A protein surface rich in β-strands and polar side chains poses an awkward chemical problem: its hydrogen-bonding groups are already well served by water, and a binder must compensate for each one it covers. The target here was an outer membrane protein beta-barrel domain-containing protein from Saprospira, possibly a single domain of it, and the binder was a 64-residue minibinder. Every structure and binding effect described here was computed, not measured.

Target sequence: MKKLLFFVLTLFAVQAQAQIGQGLFAGGGLGLTVESGKSEFGNLSVEGPTTTGYSFAPKVGYFFTDNIGAGLELMVSGVNTSLEDDKTTSTIVGVGVFGRYAIGLGEEEKFAIVGDLNLRYMSQTGETKTGNVTVEDDPINTVAVGIAPSLLYFPTPKIGLEMGLGNIISYENQVEKINGGDDKITSNTFELFNLNSLNLNIGASYYFNR

Starting binder: MRIDFIEFERKDGKKIKVFFLNGFLLQLYFGVEFYGYGSYQYYKKKFKKKLKKLFYLYYDYYDQ

Predicted complex (target, then binder):
Amino acid sequence: MKKLLFFVLTLFAVQAQAQIGQGLFAGGGLGLTVESGKSEFGNLSVEGPTTTGYSFAPKVGYFFTDNIGAGLELMVSGVNTSLEDDKTTSTIVGVGVFGRYAIGLGEEEKFAIVGDLNLRYMSQTGETKTGNVTVEDDPINTVAVGIAPSLLYFPTPKIGLEMGLGNIISYENQVEKINGGDDKITSNTFELFNLNSLNLNIGASYYFNR
Amino acid sequence: MRIDFIEFERKDGKKIKVFFLNGFLLQLYFGVEFYGYGSYQYYKKKFKKKLKKLFYLYYDYYDQ
């Protein structure tokens, strides 16, 4: 037990010497999702909806120390879902704050592991078309909390490229206002790491003081 | 794993609560799929739409 603790502490000490650097950074991310849904029960397979989605998330942040920072983000996302005669188009816009912990790897400061704790507020609107009839969906407001690990790579000192799999832990509270706003549906969702929902997210940021 | 708690609430305080687990029972009863977040959200939306219709039919009919 003592030898394992010493090894772990030694690894932490090595990683603590690598630094990202204090300062402002600004950038953004892009996401693209294409999913074909099927319900499987034993040997049966039933066709589900096809979903396509995109997202654009500009952000700015500041590292207060070499490893700890915080920031603001905006997000704009679109999601299209279709199954037979049903088509749903949704637009999601939101704002968020995030805390970022970064651990540099190696002495050249080219690589880092990044963990983000994010808090987001999102507004969703959309419409559903069935045949020739289009109906406006009830609006949905969401507050979400998530933890998202990423890999950060600096091909130059000032430009950081991020790649990650999105939130591995998340909680969402959604409120849908119905009946002209008189009534509501509230949904609380907890999600732990789910390989079927993983999405590749990429981003680039400029680090002003590196 | 996904765990959902859904509550439908009228302004007069009448409520229906539903509990989801992302697992075998959810797959059998609600068509929740393991393949992706988008498919899960689609079926959740369809379920909420049906729940709204049943809720208003029941309470409007017996709420005399």

The first mutant of the binder, Met1Ile/Ile6Phe/Gln27Ser/Glu33Tyr, performed about the same as the start in silico. Neither could be placed on the target with confidence, so there were no reliable contacts to compare. The start remained the running best.

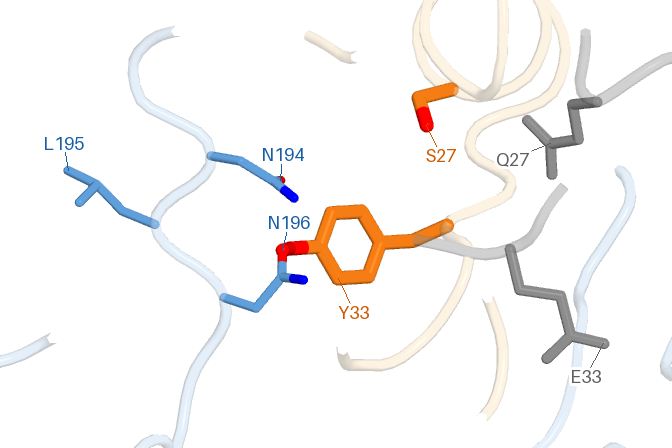
Glu33Tyr and Gln27Ser near target Asn194, Leu195 and Asn196, with the old binder laid onto the new pose; old side chains are gray, new ones orange and target residues blue. The close-ups each come from a single predicted structure, whose polar contacts are dashed; only those that persist from model to model count as bonds in the text.

With Phe5Ile/Gly36Ser, predicted affinity rose sharply, and both edits were carried forward. A defined pose appeared, in which Ile5 on the binder's first strand made a backbone hydrogen bond with target Asn188, while Ser36, in a loop, lay against target Glu35 and hydrogen-bonded to it. Isoleucine favors strand geometry, and serine offers a hydroxyl that glycine lacks. Either could have helped to settle the pose.

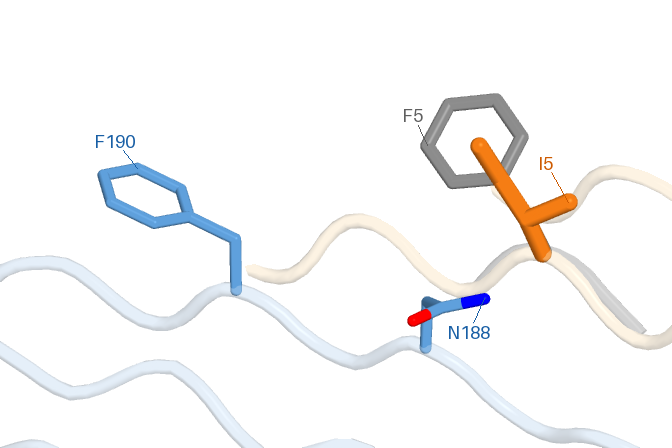
Phe5Ile with target Asn188 and Phe190.

Lys11Phe/Lys48Met underperformed the running best in silico and was dropped. In the loop after the first strand, Phe11 kept the lysine's contacts with target Asp182 and Asp183. On the second helix, Met48 packed against target Ile185, which Lys48 had only grazed, but binder Lys44 lost its hydrogen bond to target Thr189. Removing two positive charges beside an acidic surface may have cost more than the added packing returned.

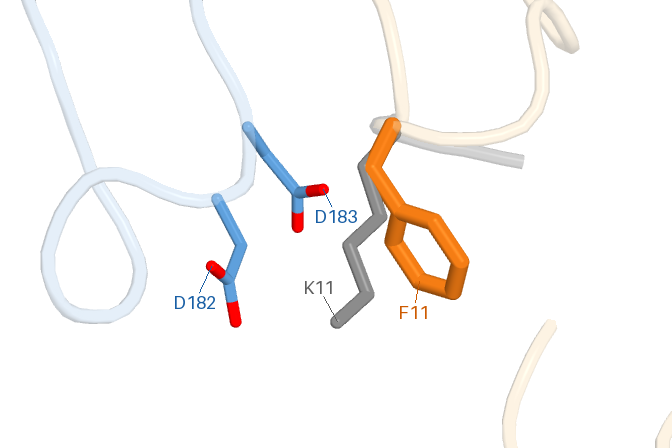
Lys11Phe with target Asp182 and Asp183.

Phe8Ile/Phe34Ile/Tyr35Asn/Tyr37Glu was expected to be a stronger binder and became the running best. Ile8 took over the packing on target Ile185, and Ile34 made no lasting contact. Asn35 gave up the tyrosine's hold on target Ser36, Gly37, Lys38, Gly48 and Pro49. Glu37 still rested on target Ser197, but lost a backbone bond to target Asn196 and brought its charge near the target's like-charged Glu191. These contacts did not explain the gain; shedding four aromatic rings may instead have suited the binder's own fold.

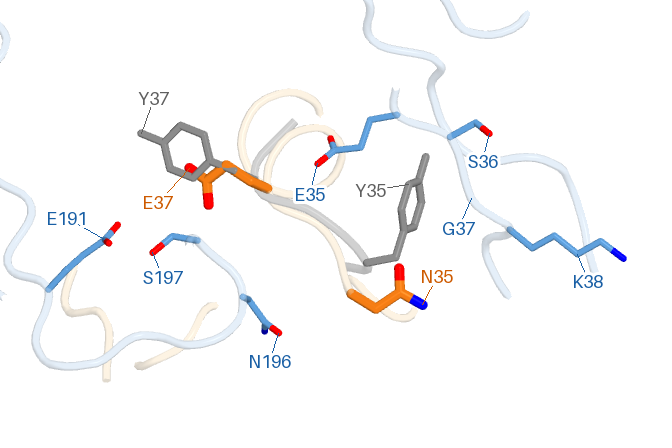
Tyr35Asn and Tyr37Glu with target Glu35, Ser36, Gly37, Lys38, Glu191, Asn196 and Ser197.

Predicted affinity fell steeply with Asp4Met/Gly31Phe/Lys48Arg/Tyr56Ile, which was set aside. Met4 could pack on target Thr189 but lacked the aspartate's hydrogen bond. Ile56 lost the tyrosine's packing on target Ile178 and Asp183, along with its hydrogen bond to the latter. The pose moved, Arg48 paired with target Glu84 instead of Glu176, and Phe31 found no partner. Losing polar anchors on both strand and helix plausibly let the binder slide.

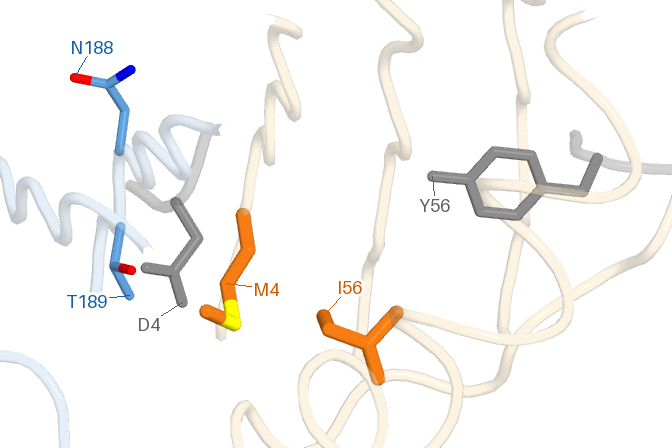
Tyr56Ile and Asp4Met, with target Asn188 and Thr189 drawn and the old binder laid onto the new pose.

Phe19Ile/Leu21Lys/Leu28Lys outperformed the running best in silico and replaced it. None of these positions, on the binder's second strand and first helix, held a steady target contact before or after. Elsewhere, binder Lys49 gained a hydrogen bond to target Thr128 and binder Lys52 packed on target Ile185, while binder Lys48 lost its salt bridge. The benefit was presumably indirect, perhaps from a less greasy surface or from more positive charge near an acidic site.

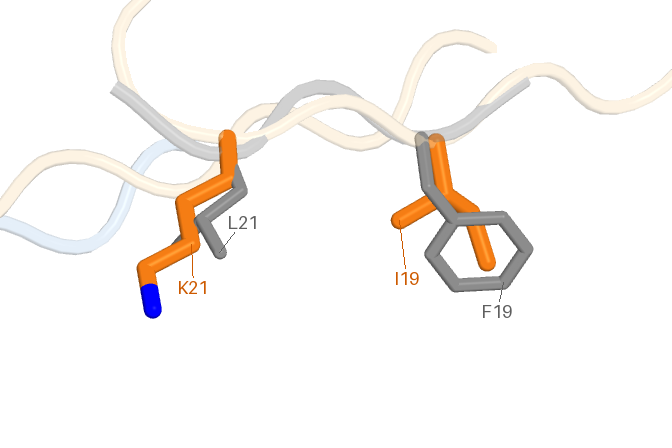
Phe19Ile and Leu21Lys, with no target residue close enough to be drawn.

Ile3Trp/Lys49Asn was expected to hurt badly and was discarded. Ile3 had paired its backbone with target Phe190, and Lys49 had reached target Thr128; the mutant had no dependable pose. A bulky indole may have crowded the strand pairing, and asparagine may have been too short to replace lysine, but the two effects could not be separated.

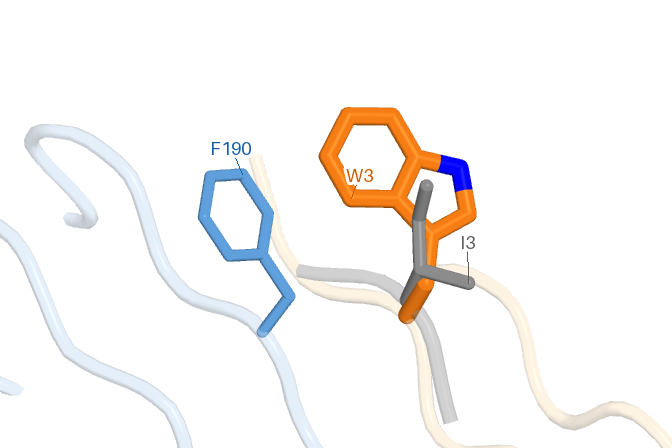
Ile3Trp with target Phe190.

Val32Ile/Glu33Asp/Glu37Asp/Lys49Leu was expected to be a much weaker binder and was also left behind. Glu33 had made a backbone hydrogen bond to target Ser39, Glu37 had rested on target Ser197, and Lys49 had bonded to target Thr128. In the altered pose, none of the four new residues kept steady contact, and binder Tyr42 left target Pro49. The loop and the second helix seemed to have lost their seating together.

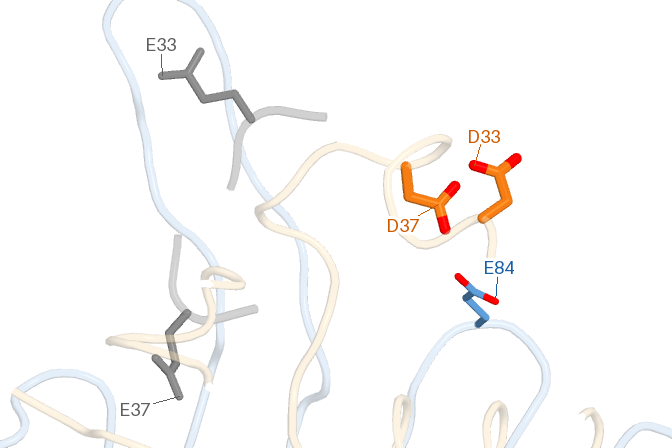
Glu37Asp and Glu33Asp, with target Glu84 drawn and the old binder laid onto the new pose.

For Ile3Val/Glu7Tyr/Asn35Arg/Ser36Tyr, predicted affinity dropped heavily, so the running best stood. Ile3 and Glu7 had paired with the backbone of target Phe190 and Thr186, Ser36 had bonded to target Glu35, and Asn35 had only brushed target Asn196. No credible pose survived. Three of the new side chains were much larger, so crowding was one possible cause.

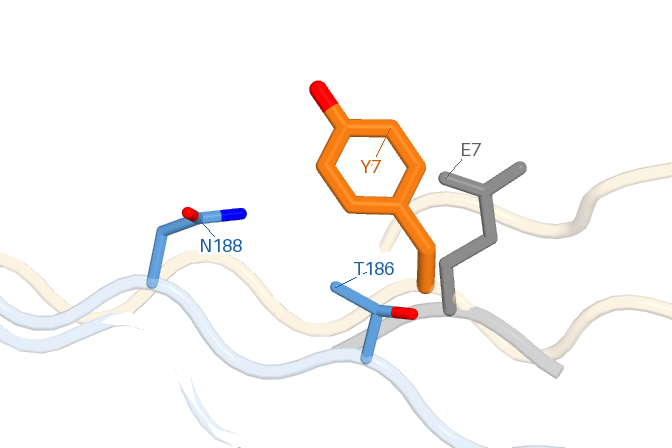
Glu7Tyr with target Thr186 and Asn188.

Ile3Tyr/Glu7Asp underperformed by a wide margin in silico and was not kept. Both edits fell on the strand that had bonded to target Phe190 and Thr186, and the pose became uncertain. Although those bonds used the backbone, side chains influence whether a backbone lies flat: aspartate is a poor strand former, and tyrosine needs more room than isoleucine.

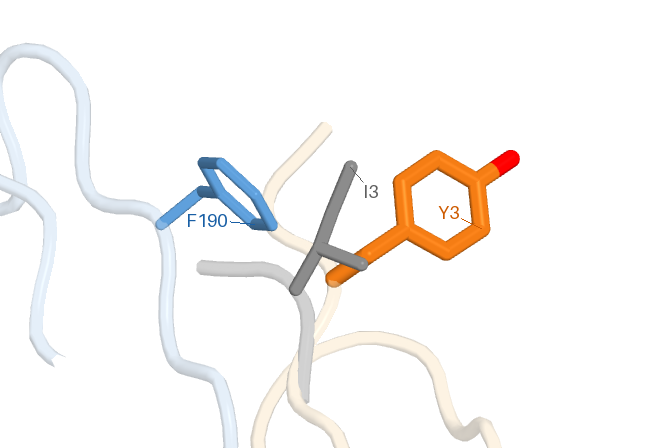
Ile3Tyr with target Phe190, the mutant laid onto the earlier design's pose.

Arg2Trp/Ile3Pro/Asp4Glu/Tyr42Phe brought a large fall in predicted affinity and was rejected. Arg2 had formed a salt bridge with target Glu191, Asp4 had bonded to target Thr189, and Tyr42 had bonded to target Asp86. Tryptophan removed the charge and phenylalanine the hydroxyl, while proline removed the backbone NH that position 3 could offer target Phe190. Any of these might have contributed to the loss of a well-defined pose.

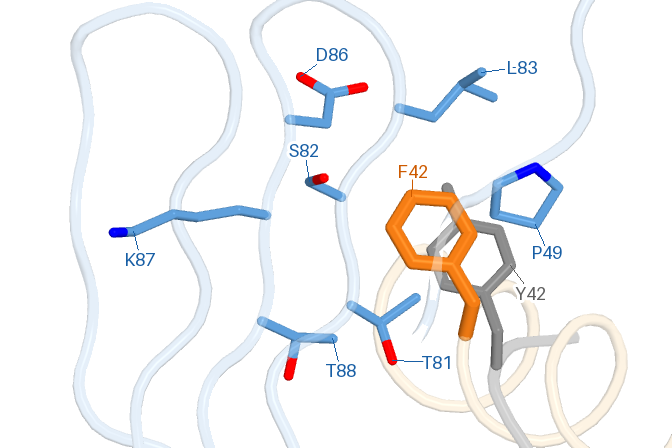
Tyr42Phe with target Pro49, Thr81, Ser82, Leu83, Asp86, Lys87 and Thr88.

Ile3Val/Glu33Asp left predicted affinity essentially unchanged and did not displace the running best. Val3 preserved the backbone bond with target Phe190, as might be expected of another β-branched residue. Asp33 lost the bond to target Ser39, and binder Tyr43 came off target Pro49, at little apparent cost. Neither edit, then, seemed sufficient to explain the earlier mutants that contained it.

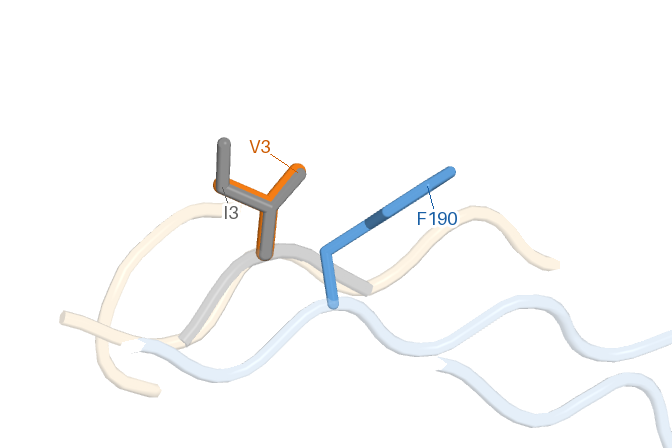
Ile3Val with target Phe190.

Met1Phe/Ser36His roughly matched the running best in silico and was not adopted. Phe1 kept the backbone bond with target Leu192 while packing on Phe190 instead. His36 exchanged the serine's hydrogen bond to target Glu35 for packing there and a bond to the backbone of target Pro49. Binder Lys49 lost its bond to target Thr128, suggesting that this contact was dispensable, at least when others were gained.

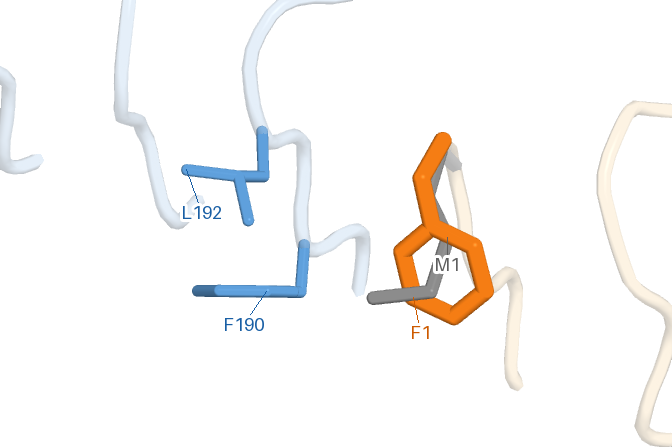
Met1Phe with target Phe190 and Leu192.

Ile3Ser/Asp4Tyr/Glu7His was expected to be a far weaker binder and went no further. The original residues had bonded to target Phe190, Thr189 and Thr186, respectively, whereas the mutant could not be placed reliably. Serine gave up the branched hydrophobic side chain and tyrosine replaced a short polar one, changes that may together have unsettled the strand.

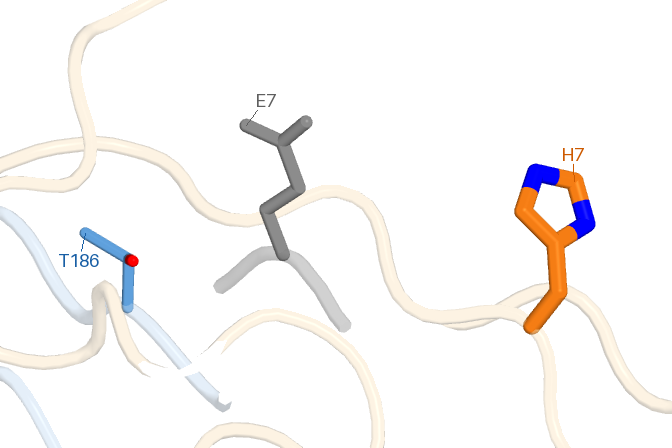
Glu7His with target Thr186, the mutant laid onto the earlier design's pose.

Glu9Leu/Tyr42Phe was expected to hurt severely and was dropped. Leu9 retained the backbone bond with target Lys184 and added packing on it. Tyr42 had lain against target Pro49, Thr81, Leu83 and Asp86, hydrogen-bonding to the last, but Phe42 lost all of these as the binder moved. That pointed to the hydroxyl as an anchor for the helix, although the edit at position 9 could have shared the blame.

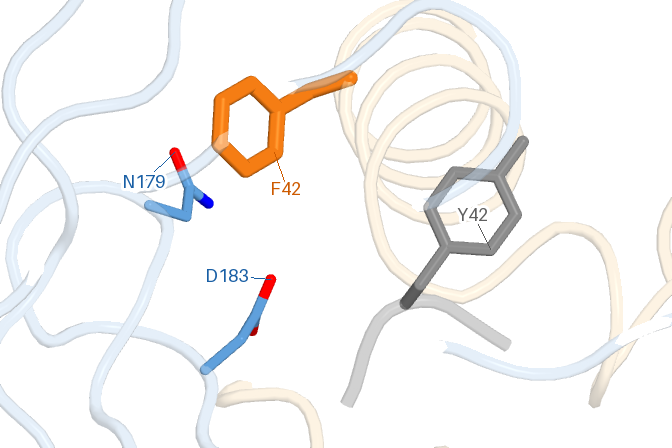
Tyr42Phe, with target Asn179 and Asp183 drawn and the old binder laid onto the new pose.

With Asp4Glu/Lys28Leu/Val32Lys/Asn35His, predicted affinity fell a long way, and the running best was retained. Glu4 packed on target Thr189 without the aspartate's hydrogen bond, suggesting that length mattered as well as charge. The other three new residues had no lasting target contact, and the repositioned binder lost its contacts with target Ser39 and Ser197. Restoring Leu28 also undid part of an earlier favorable set.

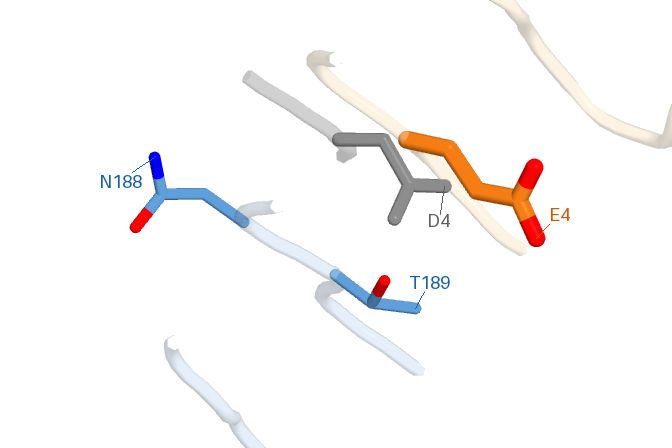
Asp4Glu with target Asn188 and Thr189.

Met1Arg/Ile3Tyr/Ile6Tyr/Lys44Arg greatly underperformed in silico and was discarded. Met1 had packed on target Leu192, Ile3 had paired with target Phe190, Ile6 had made only glancing contact, and Lys44 had bonded to target Ser187 and Thr189. No trustworthy pose remained, as in the other mutants with an aromatic residue at position 3, though the accompanying edits left the cause open.

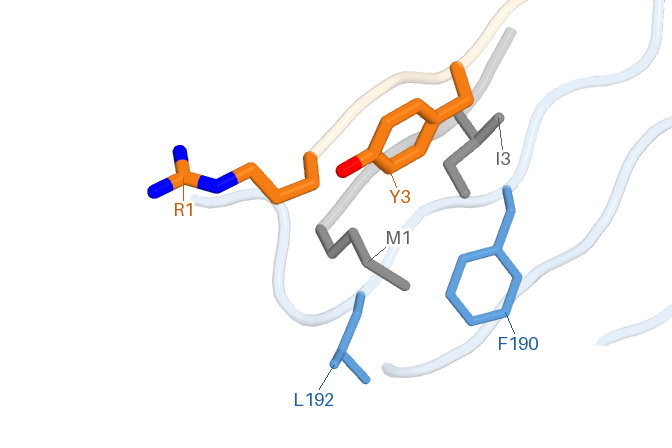
Met1Arg and Ile3Tyr with target Phe190 and Leu192.

Met1Ile/Ile5Phe/Gly13Asp/Glu33Tyr was expected to be a weaker binder and was not kept. Ile1, Phe5 and Tyr33 retained the backbone bonds to target Leu192, Asn188 and Ser39, and Asp13 stayed clear of the target. However, position 1 no longer packed on Leu192, binder Lys11 lost its bonds to target Asp182 and Asp183, and binder Tyr42 stopped packing on target Asp86. New salt bridges evidently did not compensate. Phe5 was thus compatible with strand pairing in this background.

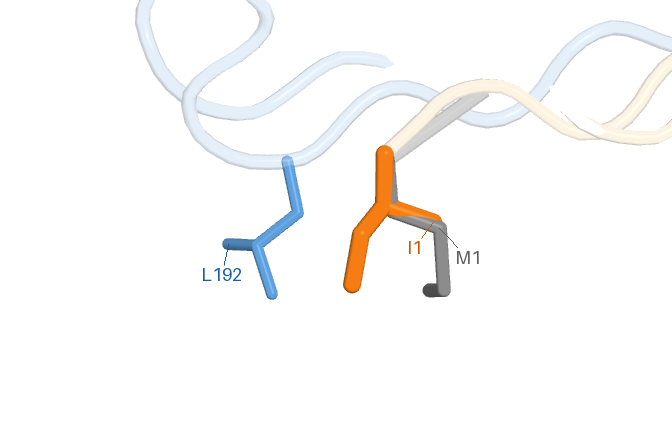
Met1Ile with target Leu192.

The best design overall combined Phe5Ile/Gly36Ser, Phe8Ile/Phe34Ile/Tyr35Asn/Tyr37Glu and Phe19Ile/Leu21Lys/Leu28Lys. It far outperformed the start in silico and had a confidently modelled interface.

Final binder: MRIDIIEIERKDGKKIKVIFKNGFLLQKYFGVEINSEGSYQYYKKKFKKKLKKLFYLYYDYYDQ

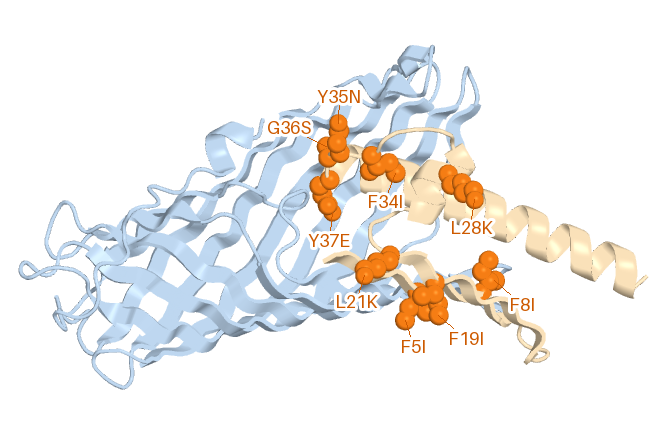
The whole final complex, with the target pale blue, the binder pale orange and side chains that differ from the start as orange spheres.

Above all, the predictions favored a binder strand paired along the target's own, with binder positions 1, 3, 5, 7, 9 and 11 bonding to the backbone of target Leu192, Phe190, Asn188, Thr186, Lys184 and Asp182. That strand did best with isoleucine or valine at position 3, isoleucine at 5 and 8, and methionine or phenylalanine at 1. Its polar partners were binder Arg2 for target Glu191 and the short Asp4 for target Thr189.

The second helix supplied the other half of the modelled interface. Its Tyr42 and Tyr56 each combined ring packing with a hydrogen bond, to target Asp86 and Asp183 respectively. Its Lys44 reached target Ser187 and Thr189, while Lys45 and Lys52 formed salt bridges with target Asp137 and Asp138. In the preceding loop, either serine or histidine at position 36 could meet target Glu35.

The predictions disfavored mutants that put an aromatic residue, proline or serine at position 3, replaced Asp4 or Glu7, removed either anchoring tyrosine, or traded helix lysines for neutral residues. Because every edit came with others, these were patterns rather than isolated effects. Extra hydrophobic contact alone brought no predicted gain; the favored designs kept the strand pairing and polar anchors while carrying fewer aromatic and greasy side chains elsewhere.